# Shaping a nanobody against a Kurthia DUF2508 protein

Our target was a DUF2508 domain-containing protein from Kurthia, possibly a single domain of it.

Here is its sequence: MLEKFKVEDAQKAQWLYDSAEDTLAEIQTFLKAGHYAAAEIATEELHDNINQIRMLSKAKKDHDRLVRLAKSLKDKNIQAEVISCTSTHSI

The binder began as this 114-residue nanobody: QVQLVESGGGLVQAGGSLRLSCAASGSNLGIRSLGWYRQAPGKQRELVAAILRSGRTVYADSVKGRFTLSRDNAKNTVYLQMNSLKPEDTAVYYCNVAFTDNYWGQGTQVTVSS

Computed backbone of the complex, before any changes:
Amino acid sequence: MLEKFKVEDAQKAQWLYDSAEDTLAEIQTFLKAGHYAAAEIATEELHDNINQIRMLSKAKKDHDRLVRLAKSLKDKNIQAEVISCTSTHSI
Amino acid sequence: QVQLVESGGGLVQAGGSLRLSCAASGSNLGIRSLGWYRQAPGKQRELVAAILRSGRTVYADSVKGRFTLSRDNAKNTVYLQMNSLKPEDTAVYYCNVAFTDNYWGQGTQVTVSS
Repeated sequence: MLEKFKVEDAQKAQWLYDSAEDTLAEIQTFLKAGHYAAAEIATEELHDNINQIRMLSKAKKDHDRLVRLAKSLKDKNIQAEVISCTSTHSI
Repeated sequence: QVQLVESGGGLVQAGGSLRLSCAASGSNLGIRSLGWYRQAPGKQRELVAAILRSGRTVYADSVKGRFTLSRDNAKNTVYLQMNSLKPEDTAVYYCNVAFTDNYWGQGTQVTVSS
């Protein structure tokens, strides 16, 4: 869970995973028993649940990208400072 | 393991009301979907009402408008309020979490006399 999601989201992500598995089983049970209205509502809930999982995963990816960007900008600022100092002494 | 205990059944005259309870230990019902089922002698067990994780509810046509589900997360309990009871509602009532478990408790008997 921690590898796919931010640390603060890990417990929510686990809850969403467990909920999705339960909802999948509910859909199968409702279909076998002929409870099609219940199955339809459960499908909507599964969709919302998976969408939330996808959003948490996207938030992790966006966070990691921002961290890499911030490091890259910091490295460029150090590199740019060195180049600027060097250029000041040259012609 | 989840342990589910049904209670609140009894004998009631037609038109009366009962409130069934499904109390859980070992799992938080507030994060689980729950179904109430009933089985009359010689009949197959049928889904009566379900409350989904979102709090949305589904009812069998035979009980719509008469039965209401609710959840009390502080007590980890789901209730089935049964109003305007009919002799046809006579059955053993069961609750089940996640709908995929083959575990069925003893249930609670509801008897509606005419």

The target site was almost entirely helical. It mixed acidic residues, including Asp22, Glu26, Glu44, Glu45 and Asp48, with hydrophobic ones such as Trp15, Phe30 and Ile41. Nothing here was measured: every structure and outcome was computed.

In each trial, a script made substitutions in the baseline, meaning the best design so far. Numbering runs sequentially along each chain, without an antibody scheme. The starting nanobody had no reliably predicted position on the target.

## CDR2 and its neighboring binding loops

Trial 1 combined I31V in CDR1, R53H and R56I in CDR2, and A98P in CDR3. Swapped into the baseline, they impaired predicted binding. Losing arginines may have weakened attraction to the acidic surface, but no dependable contacts supported that inference.

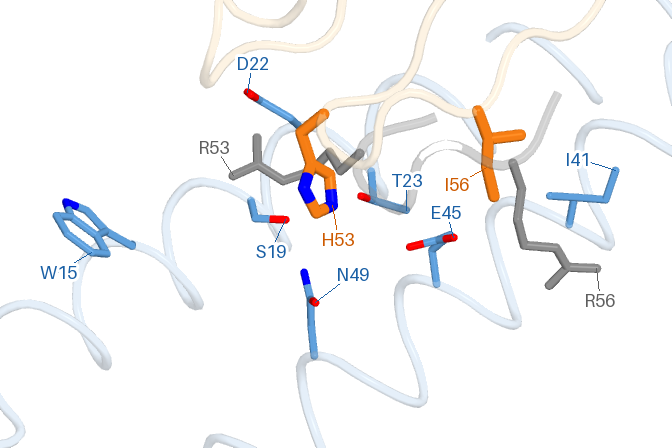
R53H and R56I near target Ser19, Asp22, Ile41 and Glu45, with old side chains gray, new ones orange and target residues blue. In every panel, a dashed line is a polar contact in that particular model; the text follows the consensus of the predictions, so the two can differ.

Trial 2 made R56G and V58A in CDR2. Carrying these, the binder was impaired in predicted binding relative to the baseline. Both side chains shrank and a positive charge disappeared, but the placement remained too uncertain to interpret.

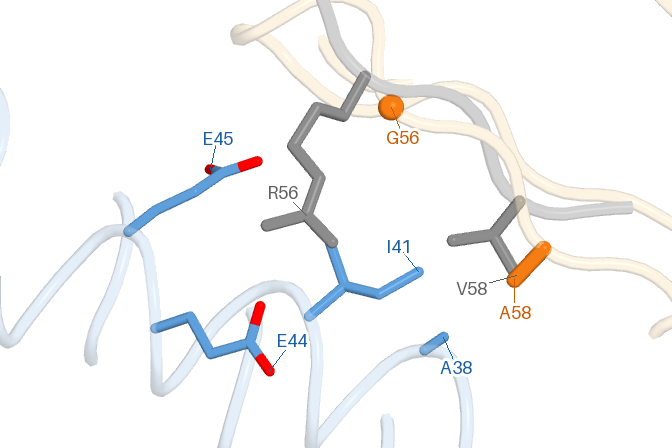
V58A and R56G beside target Ala38, Ile41, Glu44 and Glu45.

Trial 3 changed CDR2 with A50W, L52V, R53S and R56M. For this binder, the set hindered modeled binding. It added a bulky ring and removed arginines, again without a trustworthy structure to show which mattered.

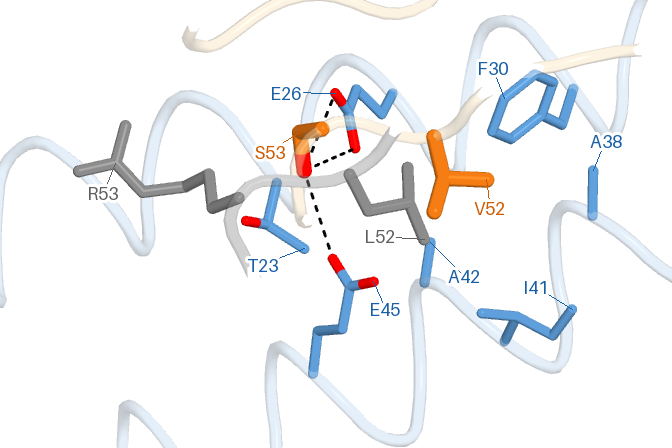
L52V and R53S with target Thr23, Phe30, Ile41 and Glu45.

When trial 4 modeled L52I, R53A, S54N and V58P, all in CDR2, the predicted complex was destabilized. Proline restricts the backbone and might have strained this segment, though no reliable contacts explained the loss.

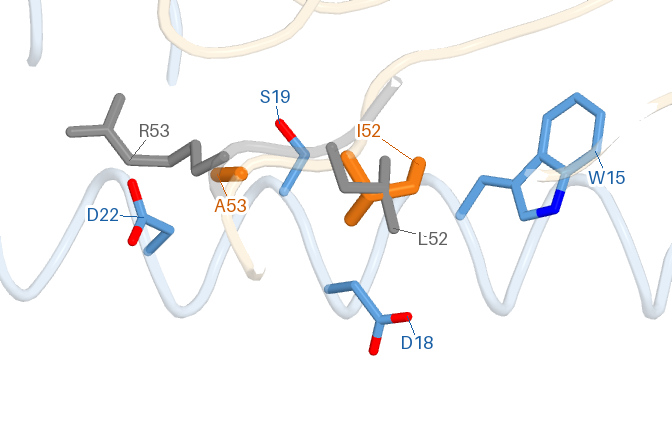
L52I and R53A near target Trp15, Asp18, Ser19 and Asp22, with the old binder laid onto the new pose.

Trial 5 brought L52W and R56V into CDR2, and A98Y and F99R into CDR3. Placed in the baseline, they weakened computed binding. Large aromatic rings can fill hydrophobic patches, but this combination found no convincing position on the target.

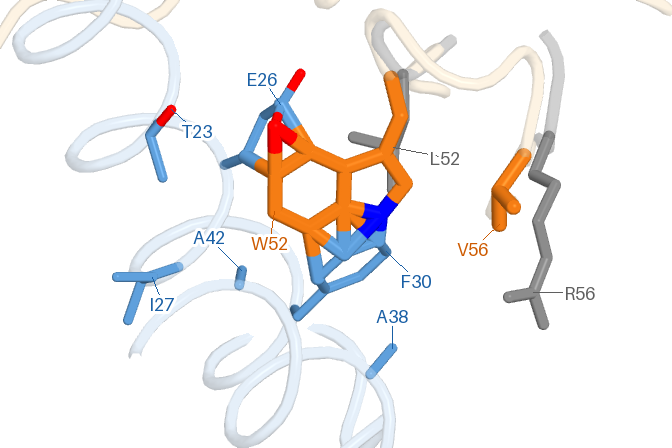
L52W and R56V near target Glu26, Phe30 and Ala38, with the old binder overlaid on the new pose.

Trial 6 joined I31L and S33Y in CDR1 to A50V and V58F in CDR2. With these, the binder was predicted to bind less well than the baseline. The loops gained bulk, but their contacts stayed uncertain.

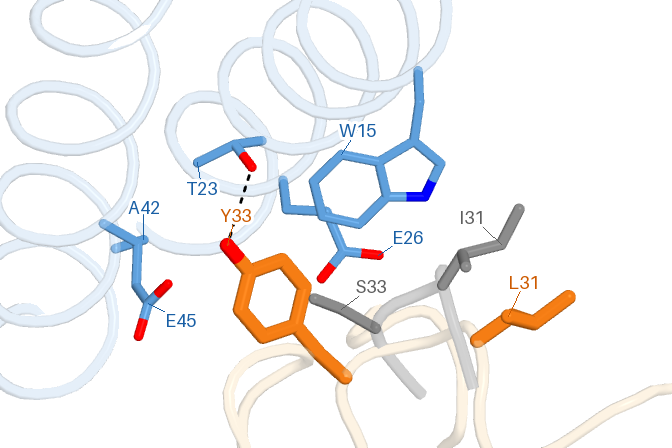
S33Y and I31L alongside target Trp15, Thr23 and Glu26.

In trial 7, L52R in CDR2 and T100Y in CDR3 hindered predicted binding. Extra positive charge might seem suited to an acidic target, yet this pair produced no credible arrangement.

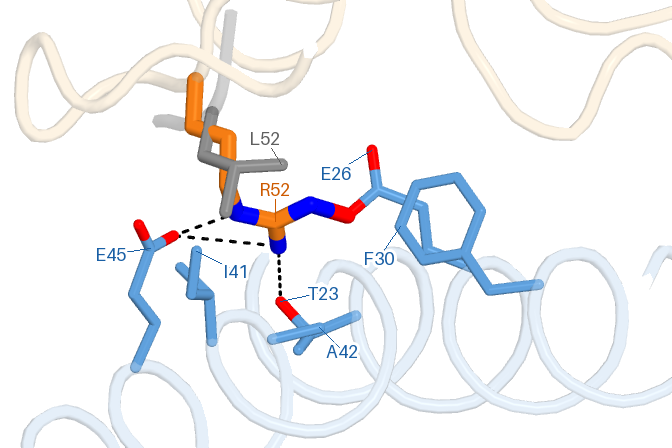
L52R among target Glu26, Phe30, Ile41 and Glu45.

When trial 8 introduced S54N and T57I in CDR2, the modeled complex was destabilized. Each removed a hydroxyl, with no dependable contacts to reveal the consequences. The starting sequence was still our baseline.

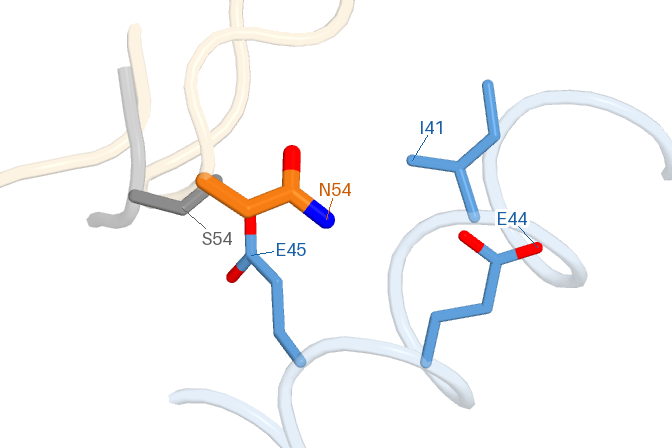
S54N beside target Ile41, Glu44 and Glu45.

## The surface around target Phe30 and Glu45

Trial 9 paired L52F in CDR2 with F99M in CDR3. Swapped into the baseline, they greatly boosted predicted binding. Where there had been no reliable placement, binder Phe52 now rested against target Phe30, Ile41, Ala42 and Glu45, while binder Met99 also met Phe30.

A broad, flat ring plausibly covered this largely hydrophobic patch well, with flexible methionine fitting alongside. Because the substitutions arrived together, neither could take sole credit. Both were carried forward.

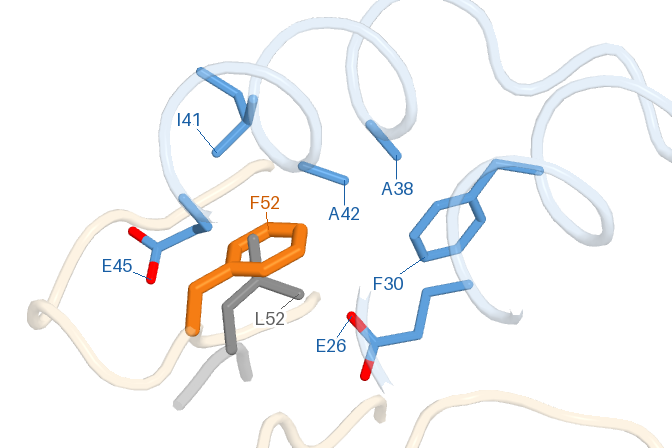
L52F among target Phe30, Ile41, Ala42 and Glu45.

Trial 10 made I31M and S33P in CDR1, with S54Q and R56K in CDR2. Carrying them, the binder fell below the new baseline in predicted binding. Binder Met31 lost isoleucine's contact with target Trp15, and Pro33 merely leaned on target Glu26, where serine had hydrogen-bonded.

Binder Arg56 had formed salt bridges with target Glu44, Glu45 and Asp48; lysine kept only the bridge to Glu44, perhaps because it lacks arginine's broad charged group. Binder Gln54 traded a side-chain hydrogen bond with target Glu45 for one with Asp48, and binder Arg53 gained a bridge to Glu45, apparently without making up the difference.

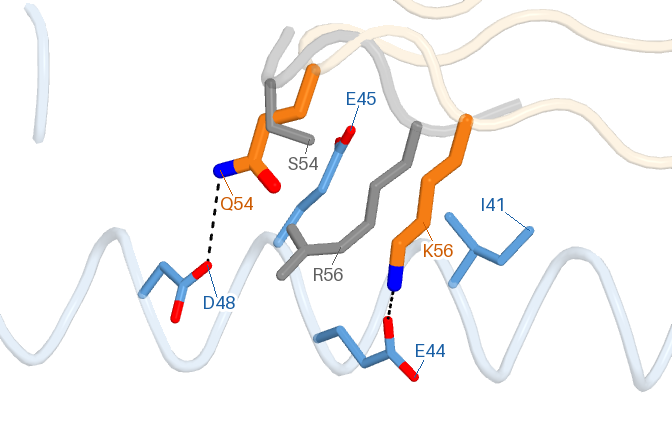
R56K and S54Q facing target Ile41, Glu44, Glu45 and Asp48.

In trial 11, R32E in CDR1 with F52R, R53I and S54G in CDR2 severely hindered predicted binding. The nanobody could no longer be placed with confidence. Binder Arg32 had formed a salt bridge with target Asp22, which glutamate would probably repel. Also removed were the binder's Phe52 ring, the Arg53 side chain that bonded to target Ser19 and Thr23, and the Ser54 hydroxyl that bonded to target Glu45. Any of these could have contributed.

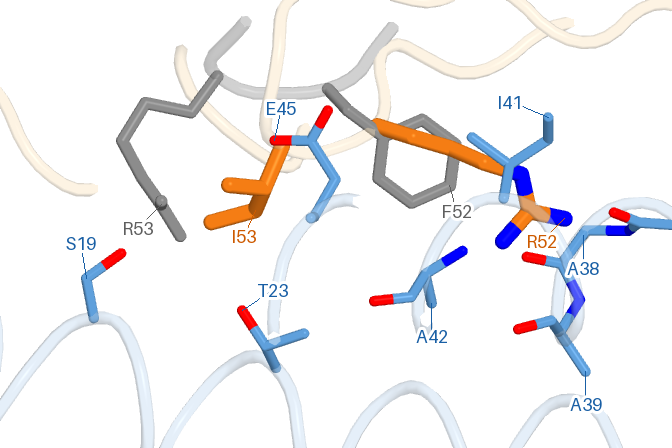
F52R and R53I near target Ser19, Thr23, Ile41 and Glu45, with the variant laid onto the earlier design's pose.

When trial 12 modeled I31L in CDR1, F52L and V58N in CDR2, and M99F in CDR3, the predicted complex was destabilized. The nanobody sat differently: its Leu52 left the Phe30 patch for target Asp18 and Ser19, and its Phe99 moved to target Trp15, Leu16 and Ser19. Binder Asn58 hydrogen-bonded to target Asp18, whereas valine had touched Ala37 and Ala38. This set undid trial 9, suggesting that pair had helped fix the orientation, although the other substitutions clouded the comparison.

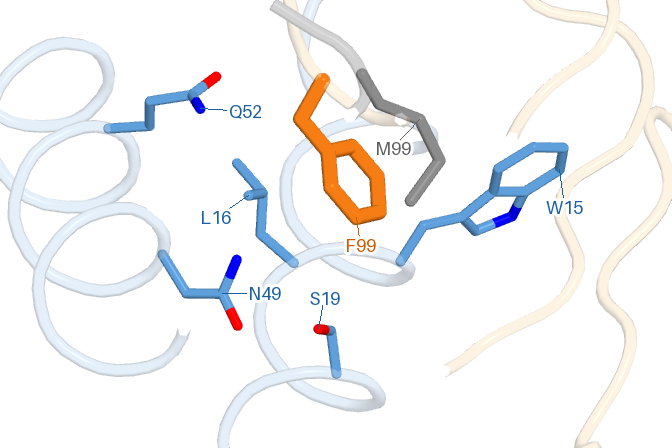
M99F near target Trp15, Leu16, Ser19 and Gln52, with the old binder superimposed on the new pose.

## The loops around target Asp22

Trial 13 combined L34S in CDR1, R53P and V58A in CDR2, and T100S in CDR3. Introduced into the baseline, they boosted predicted binding, and the nanobody shifted. Binder Thr100 had only grazed target Thr29; Ser100 now lay against target Glu21 and hydrogen-bonded to Asp22 through backbone and side chain. The binder's Ser33 backbone also bonded to Asp22, and its Arg32 reached target Asp18.

Binder Ala58 sat against target Ala38 and Ile41, while Ser34, like the leucine before it, made no lasting contact. Binder Pro53 gave up arginine's hydrogen bonds, and Phe52 lost target Phe30 and Ile41. The new donors around the Asp22 carboxylate may have outweighed those losses, but no substitution was tested alone. All four entered the baseline.

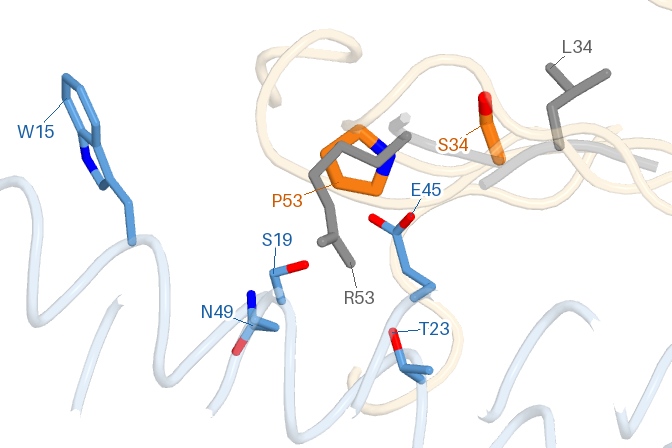
R53P and L34S with target Trp15, Ser19, Thr23 and Glu45.

Trial 14 made R32H in CDR1 and M99K in CDR3. With this pair, the binder was impaired in computed binding relative to the baseline. Histidine, shorter and mostly uncharged, lost arginine's salt bridge to target Asp22. Binder Met99 had been lying against target Ala25 and Glu26, whereas lysine only brushed Asp22. The binder's Ser33 backbone and Ser100 side chain lost their Asp22 bonds too, so that network probably mattered more than the packing Phe52 regained.

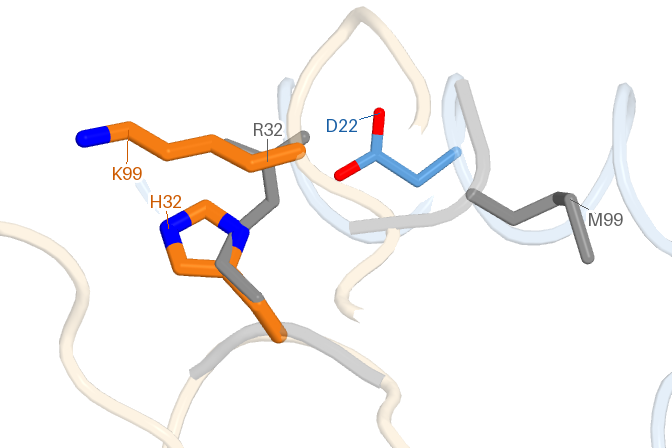
M99K and R32H around target Asp22, with the old binder laid onto the new pose.

In trial 15, I31L and S33T in CDR1 with A98G and S100G in CDR3 strongly hindered predicted binding. Binder Leu31 still touched target Trp15, but Thr33 lost serine's hydrogen bond to target Glu26. Binder Gly100 lost the bonds to target Asp22 and the contact with Glu21, while position 98 remained at the margin. Missing hydrogen bonds and a more flexible CDR3 offered a plausible explanation.

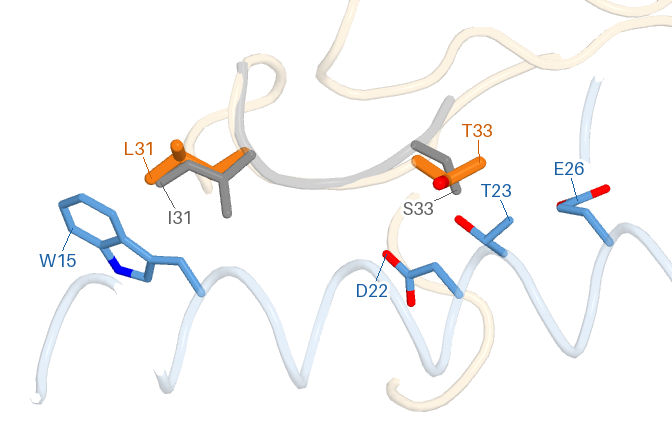
S33T and I31L beside target Trp15, Asp22, Thr23 and Glu26.

When trial 16 modeled F52L, P53K and A58V in CDR2 with A98G in CDR3, the predicted complex was greatly destabilized. Binder Leu52 touched target Phe30 and Ile41 but lost Ala42; Lys53 hydrogen-bonded to target Thr23 and the Ser19 backbone; Val58 added target Ala37. Meanwhile, CDR1 lost its packing against target Trp15 and Asp18 and its backbone bond to Asp22. Gains in CDR2 may have come at CDR1's expense, though the contacts did not fully explain so large a drop.

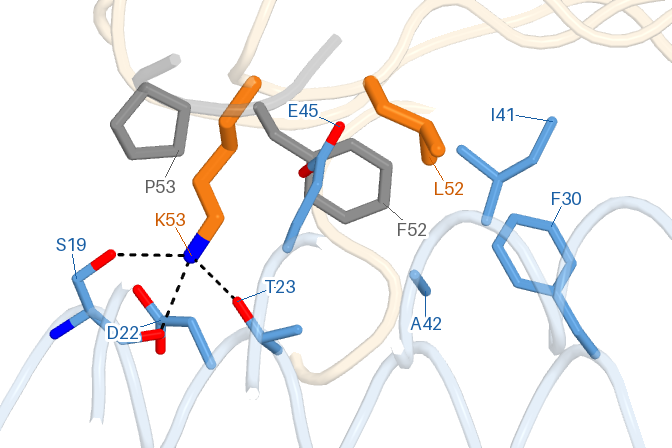
F52L and P53K near target Ser19, Thr23, Phe30 and Ile41.

## The interface as a whole

The best design came from trial 13. It carried L34S, L52F, R53P, V58A, F99M and T100S and was predicted to bind far better than the start, with moderate confidence in its interface.

Its sequence was: QVQLVESGGGLVQAGGSLRLSCAASGSNLGIRSSGWYRQAPGKQRELVAAIFPSGRTAYADSVKGRFTLSRDNAKNTVYLQMNSLKPEDTAVYYCNVAMSDNYWGQGTQVTVSS

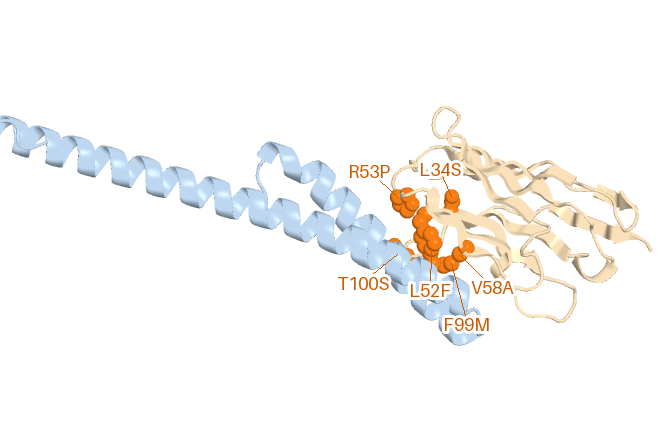
The whole final complex, with the target pale blue, the binder pale orange and side chains that differ from the start as orange spheres.

So what did this target want? The predictions favored positive charges and hydrogen-bond donors placed precisely against its acids. On one side, binder Arg32 and the small serines at 33 and 100 gathered around target Asp22, with Ser33 also bonding to Glu26. On the other, binder Arg56 spanned target Glu44, Glu45 and Asp48, supported by binder Ser54.

For packing, they favored phenylalanine at binder position 52 against target Ala42 and Glu45, together with flexible methionine at 99 against target Ala25 and Glu26. Nonpolar binder residues completed the surface: Ile31 on target Trp15, Ala58 on target Ala38 and Ile41, and framework Leu47 on target Phe30 and His35.

The predictions disfavored combinations that replaced binder Arg32 or Arg56, put charge at 52 or 99, altered Ser33 or Ser54, or introduced glycine into CDR3. Since every trial changed several residues, those preferences belonged to combinations, and the favored one paired hydrophobic packing with polar contacts to both acidic patches.